A nanobody against a C-type lysozyme inhibitor domain

The site on this target, a C-type lysozyme inhibitor domain-containing protein from unclassified Alphaproteobacteria, posed a mixed chemical problem. Its strands offered backbone hydrogen bonds and hydrophobic side chains, but among lysines, glutamates and serines that are costly to strip of water. All structures and binding outcomes here were computed from predicted complexes, not measured.

Target sequence: MIEKFVFKFFVVLTTTFFLSSCEKFKRFGQEKYLCSENKLSINQIDIIKTNSIKKAYMVIEGQEVPIQIESIDKNEILLFSNNFKIKINKNNNEVSISDENKIHFLKCESETFNM

Starting nanobody: QVQLVESGGGLVQAGDSLRLSCAASGRTSSIFIVAWFRQAPGKEREFVAAILWRNGSTYYADSVRGRFTISKDNAKNTVNLRMNSLKSEDTAIYYCAATTRAGEEIDLTEEYFDYWGQGTQVTVSS

Numbering is sequential along each chain, with no antibody scheme. Initially, the binder's CDR3 residues Glu104, Ile106 and Leu108 paired backbone to backbone with the target's Phe105, Ile103 and Asn101, respectively. Its CDR2 lay against the target's Lys87, Glu94, Ser96 and Ser98. Each trial mutated the running best, beginning with this design.

Trial 1 introduced Leu52→Tyr and Tyr59→Leu in CDR2, and predicted binding was sharply reduced. Leu52 had rested on the target's Phe105, while Tyr59 had hydrogen-bonded to the target's Ser96 and covered Ser98 and Ile103. The variant could not be placed reliably. Crowding at 52 or loss of the ring and hydroxyl at 59 might have been responsible.

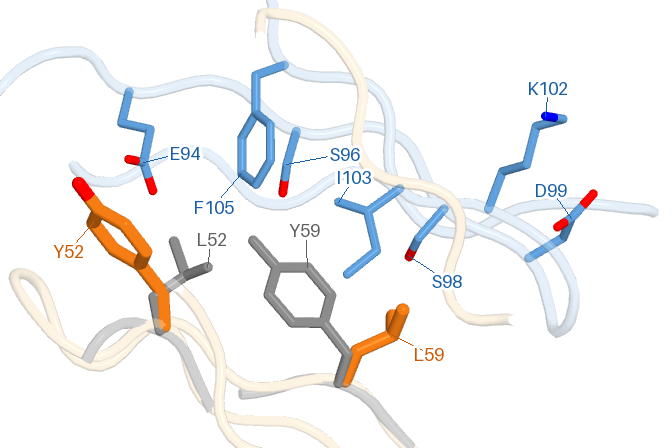
Leu52→Tyr and Tyr59→Leu overlaid on the earlier pose near target Ser96, Ile103 and Phe105, with old side chains gray, new ones orange and target residues blue. Each close-up shows one of several predicted models, with close polar atoms joined by dashes; only those that persist from model to model count as bonds in the text.

In trial 2, with Leu52→Val, Asn55→Thr and Ile106→Val present, modelled binding appeared enhanced. Val52 still met the target's Phe105, Val106 kept its backbone pairing, and Thr55 only grazed the target's Glu94, to which Asn55 had hydrogen-bonded. These contacts did not explain the gain. All three mutations entered the running best.

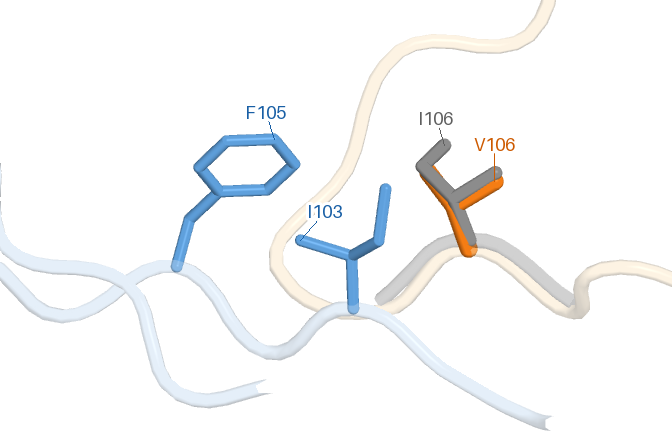
Ile106→Val beside target Ile103 and Phe105.

Trial 3 combined Gly103→Ser, Glu105→Phe and Val106→Ala in CDR3, giving, by the model's reckoning, a much weaker binder. Phe105 of the binder still lay against the target's Lys102 and His104, but could not reproduce the glutamate's salt bridges to Lys39 and Lys102. The binder's Asp107 also lost its bridge to Lys102. Uncompensated lysines may have contributed, as may the smaller side chain at 106.

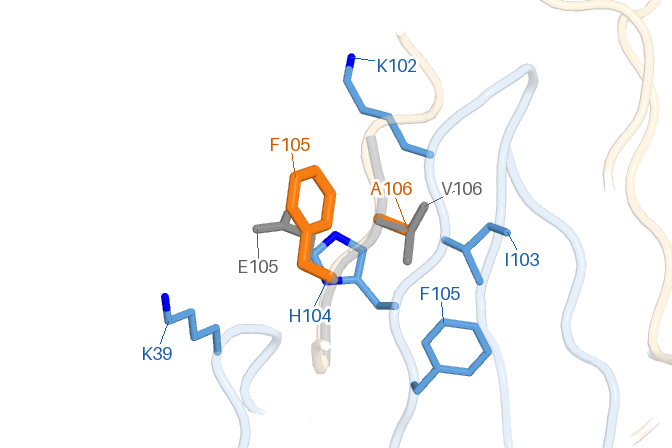
Glu105→Phe and Val106→Ala near target Lys39, Lys102, Ile103 and His104.

The trial 4 variant, Ile33→Leu with Asp107→Lys, was predicted to bind more strongly than the running best. In CDR1, residue 33 shifted from the target's Phe105 to Ile103, while Lys107 gave up the salt bridge to the target's Lys102. The binder's Tyr59 now reached the target's Phe105, and its Glu104 gained contact with Asn38 and a hydrogen bond to the Lys39 backbone. This closer fit perhaps outweighed the lost charge pair. Both mutations were carried forward.

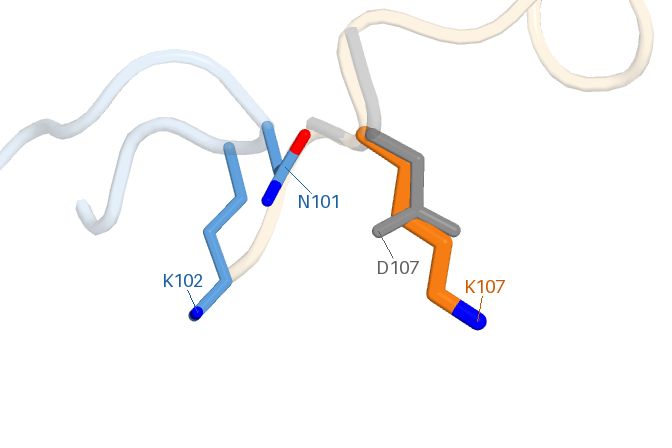
Asp107→Lys beside target Asn101 and Lys102.

In trial 5, computed binding by the Leu33→Met, Gly103→Pro and Glu104→Asp variant trailed far behind the running best. Glu104 had lain against the target's Asn38, Lys39, His104 and Leu106, whereas Asp104 kept only the backbone pairing. Aspartate has the same charge but one less methylene, so reach may have mattered. The binder's Val106 also lost its contact with the target's Phe105.

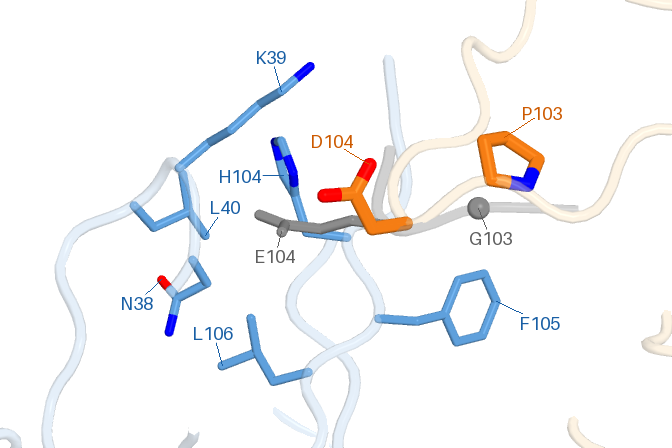
Glu104→Asp and Gly103→Pro near target Asn38, Lys39, His104 and Leu106.

Trial 6, Gly103→Trp with Val106→Thr, brought a large loss of predicted affinity. Trp103 hardly met the target. Threonine resembles valine in shape but swaps a methyl for a hydroxyl, and both it and the binder's Tyr59 lost contact with the target's Phe105. A polar group may have suited that hydrophobic patch poorly.

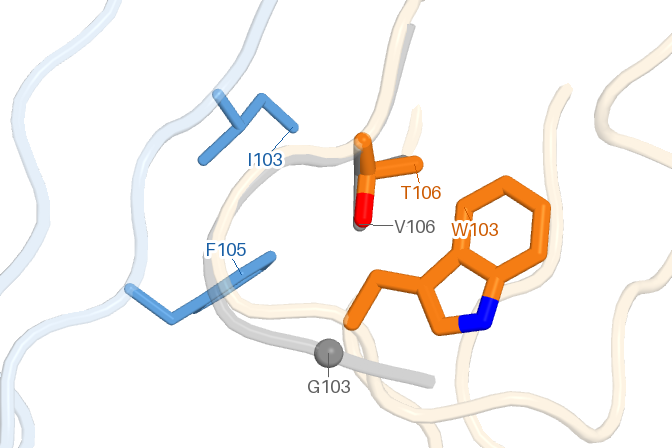
Val106→Thr and Gly103→Trp near target Ile103 and Phe105.

After Tyr59→Arg, Gly103→Tyr and Leu108→Met in trial 7, predicted binding fell steeply. No dependable pose emerged. Tyr59 and Leu108 had both covered the target's Ile103, and a charged arginine and a flexible methionine may have been poor substitutes.

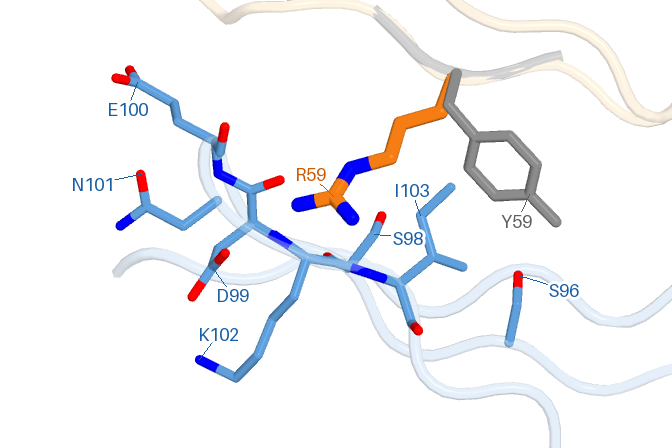
Tyr59→Arg overlaid on the earlier pose near target Ser96, Ser98 and Ile103.

With Tyr59→Trp and Glu105→Gln in trial 8, modelled binding appeared greatly diminished. Trp59 still touched the target's Ser96, Ile103 and Phe105, but lost the Ser96 hydrogen bond and the Ser98 contact. Gln105 gave up a negative charge beside the target's Lys102 while adding a hydrogen bond to His104. An aromatic ring alone may not have sufficed at 59, though either mutation could have been costly.

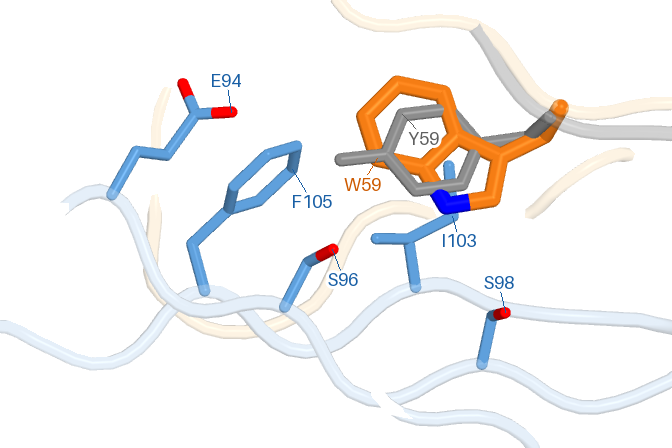
Tyr59→Trp near target Ser96, Ser98, Ile103 and Phe105.

Trial 9 paired Tyr59→Asp with Leu108→Ile, which the model judged a far weaker binder. Its pose was uncertain. Aspartate would have put a short, charged group near the target's Glu94 and Ile103, and isoleucine's earlier branch might have altered the fit against Asn101 and Lys102.

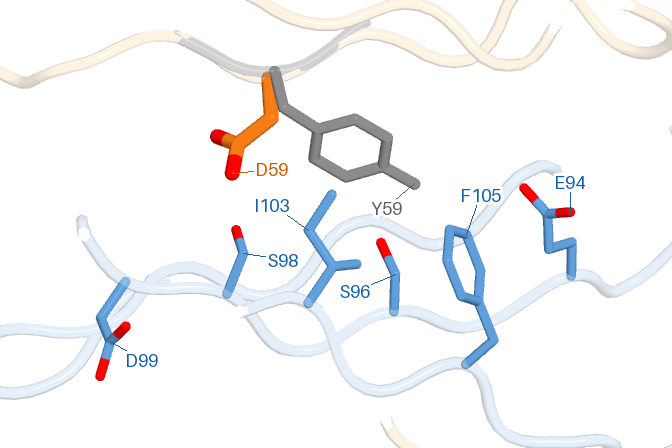
Tyr59→Asp overlaid on the earlier pose near target Glu94, Ser96 and Ile103.

The trial 10 variant, carrying Gly103→Thr, Glu104→Pro and Val106→Leu, was expected to bind much less strongly. Backbone pairing survived, but Pro104 made none of the glutamate's contacts around the target's Lys39, and neither Leu106 nor the binder's Tyr59 rested on the target's Phe105. Pairing alone was apparently not enough.

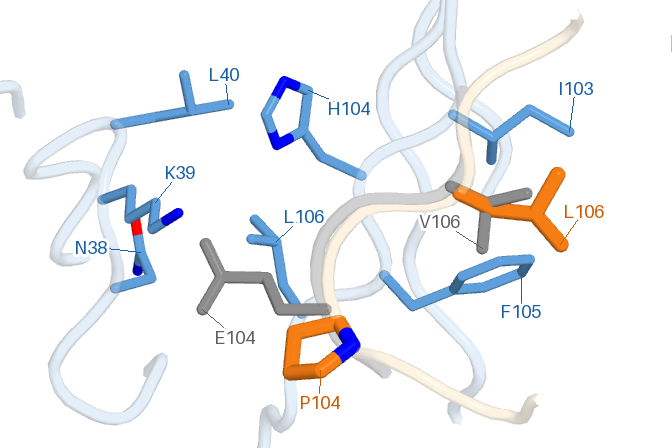
Glu104→Pro and Val106→Leu near target Lys39, Ile103, His104 and Phe105.

In trial 11, predicted binding by the Leu33→Met and Glu104→Phe variant fell well short of the running best. Met33 added contact with the target's Phe105, while the binder's Val106 lost it. Phe104 lay on the target's Lys107, abandoning the glutamate's contacts. Its ring could not hydrogen-bond to the Lys39 backbone, suggesting that size was no substitute for a polar tip.

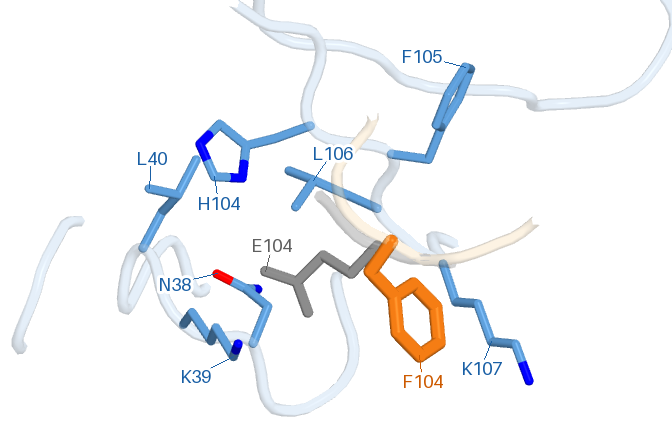
Glu104→Phe near target Asn38, Lys39, Leu106 and Lys107.

Trial 12 made Glu104→His, Val106→Leu and Leu108→Glu, with a large drop in computed affinity. All three residues that paired with the target's backbone had changed, and the model found no convincing arrangement. A carboxylate at 108, where leucine had covered the target's Ile103, was one plausible cost.

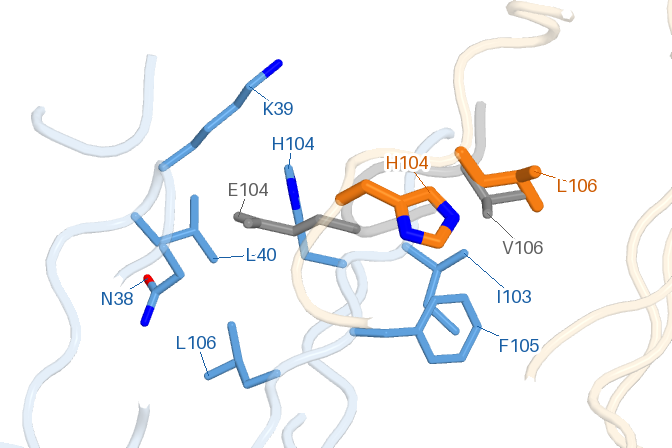
Glu104→His and Val106→Leu near target Lys39, Ile103, His104 and Phe105.

Following Gly103→Trp and Val106→Ile in trial 13, predicted binding was much reduced. Ile106, the starting residue, kept its backbone pairing, but both it and the binder's Tyr59 lost the target's Phe105. Valine may simply have fitted best, although Trp103 was shared with trial 6 and could have explained both losses.

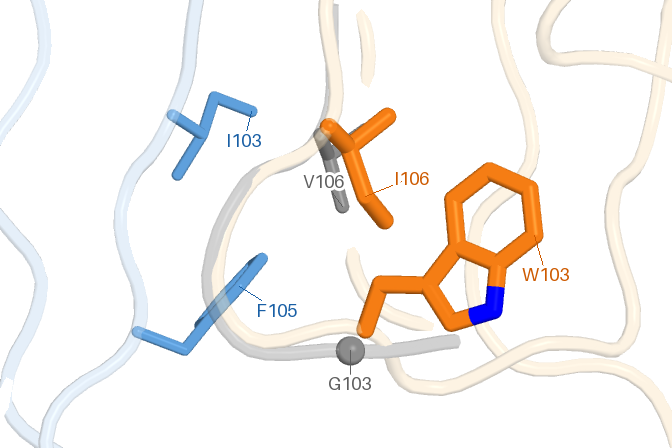
Val106→Ile and Gly103→Trp near target Ile103 and Phe105.

In the presence of Tyr59→Trp, Glu104→Ser and Glu105→Gln in trial 14, modelled binding appeared heavily weakened. Trp59 again lacked the hydrogen bond to the target's Ser96, and the short Ser104 kept only backbone pairing. Since the other two mutations had already fared badly in trial 8, serine's own effect was unclear.

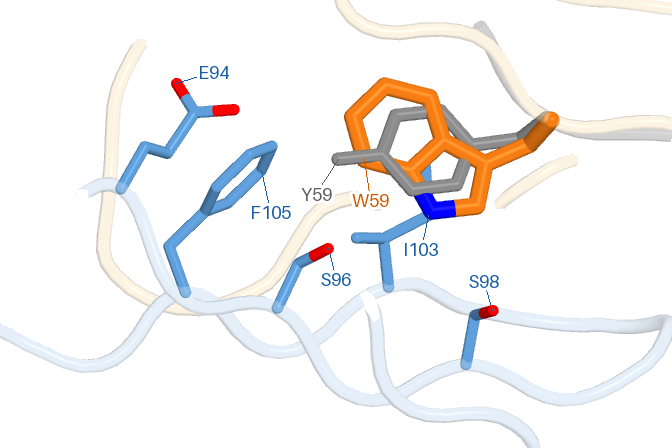
Tyr59→Trp beside target Glu94, Ser96, Ser98 and Ile103.

Trial 15 introduced Gly103→Arg and Phe113→Trp in CDR3, making a stronger binder by the model's reckoning. Arg103 only brushed the target's Phe105, and Trp113 made no lasting target contact. Elsewhere, the binder's Leu33 reached the target's Phe105, its Thr55 hydrogen-bonded to Glu94, and its Glu104 hydrogen-bonded to His104. The effect may have been indirect, through loop shape, and the Thr55 bond had also appeared in losing variants. Both mutations joined the running best.

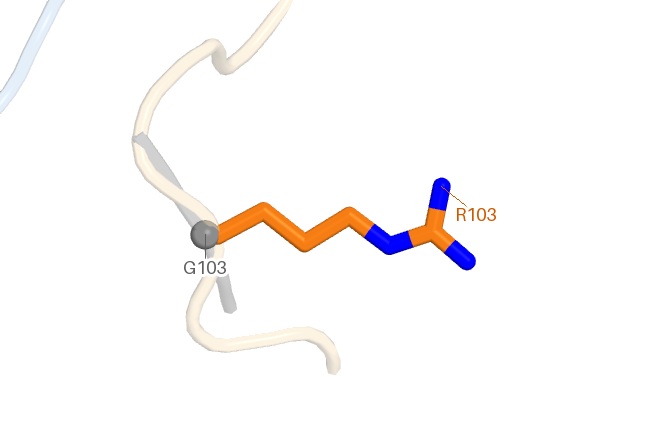
Gly103→Arg, with no target residue near enough to be drawn.

The trial 16 variant, Tyr59→Val, Lys107→Arg and Leu108→Pro, was predicted to bind far less strongly. It had no reliable pose. Valine lacked tyrosine's reach and hydroxyl, and proline lacked a backbone NH, which could have disturbed pairing with the target's Asn101.

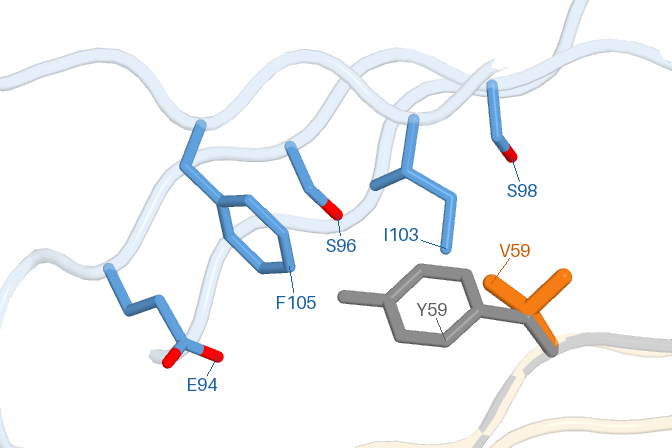
Tyr59→Val overlaid on the earlier pose near target Ser96, Ile103 and Phe105.

In trial 17, computed binding by the Leu33→Ile and Val52→Pro variant resembled that of the running best. Both new side chains still met the target's Phe105, suggesting some latitude among compact aliphatic residues, although framework Asp62 lost its hydrogen bond and packing with the target's Glu100. The running best was retained.

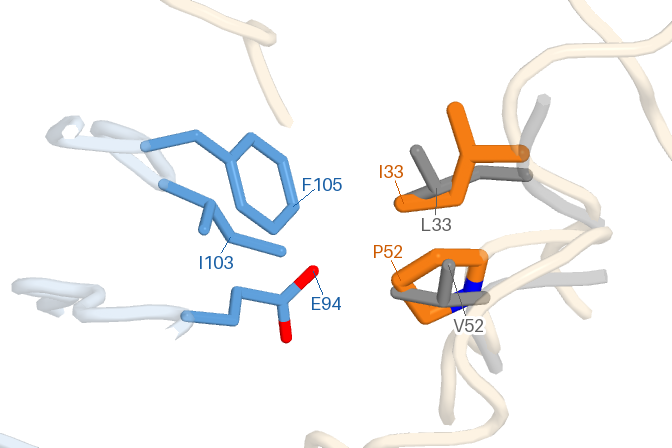
Leu33→Ile and Val52→Pro near target Glu94, Ile103 and Phe105.

Trial 18, Leu33→Phe with Thr58→Ile, gave a large predicted affinity loss. Phe33 touched the target's Ile103 and Phe105, and Ile58 kept the backbone hydrogen bond to the target's Lys87. The binder's Asp62 left the target's Glu100, but much the same had happened without penalty in trial 17, so the contacts left this loss unexplained.

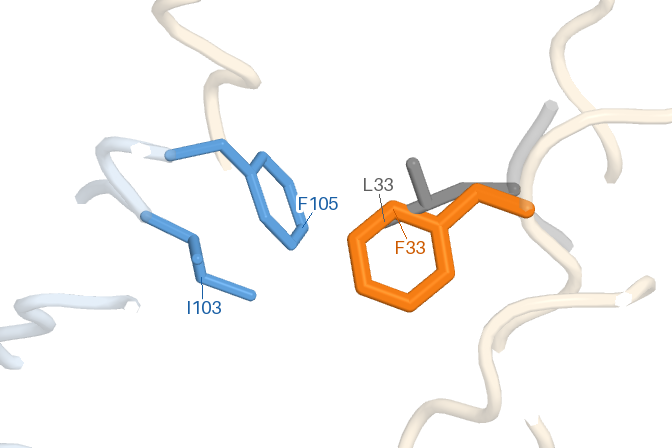
Leu33→Phe beside target Ile103 and Phe105.

The overall best came from trial 15 and carried Ile33→Leu, Leu52→Val, Asn55→Thr, Gly103→Arg, Ile106→Val, Asp107→Lys and Phe113→Trp. It was predicted to bind far better than the start, with a confidently modelled interface.

Final nanobody: QVQLVESGGGLVQAGDSLRLSCAASGRTSSIFLVAWFRQAPGKEREFVAAIVWRTGSTYYADSVRGRFTISKDNAKNTVNLRMNSLKSEDTAIYYCAATTRAREEVKLTEEYWDYWGQGTQVTVSS

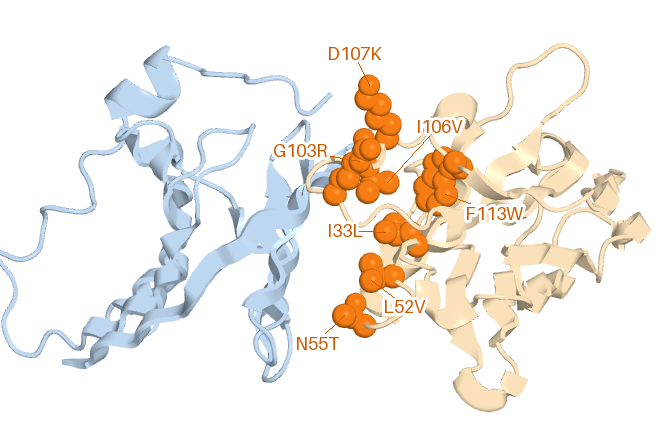
The final complex, with the target pale blue, the binder pale orange and side chains changed from the start as orange spheres.

The predictions favored a binder whose residues 104, 106 and 108 paired with the target's backbone while their side chains fitted the surface: a long, polar glutamate at 104 reaching Asn38, Lys39 and His104, valine at 106 on Phe105, and leucine at 108 against Asn101, Lys102 and Ile103. They favored tyrosine at binder position 59, with its hydroxyl on the target's Ser96 and its ring over Ile103 and Phe105. Binder Phe32 and compact aliphatic residues at 33 and 52 completed the cover of the target's Phe105. Around the edge, binder Thr55 and Ser57 hydrogen-bonded to the target's Glu94, binder Glu105 lay against Lys102 and His104, and framework Asp62 and Arg65 formed salt bridges with the target's Lys85 and Glu70, respectively. An acid at binder position 107 was dispensable.

The predictions argued against replacing the binder's Tyr59, Glu104, Glu105, Val106 or Leu108, and against aromatic side chains at 33, 52 or 103. Because mutations always came in groups, these were patterns across variants rather than isolated effects.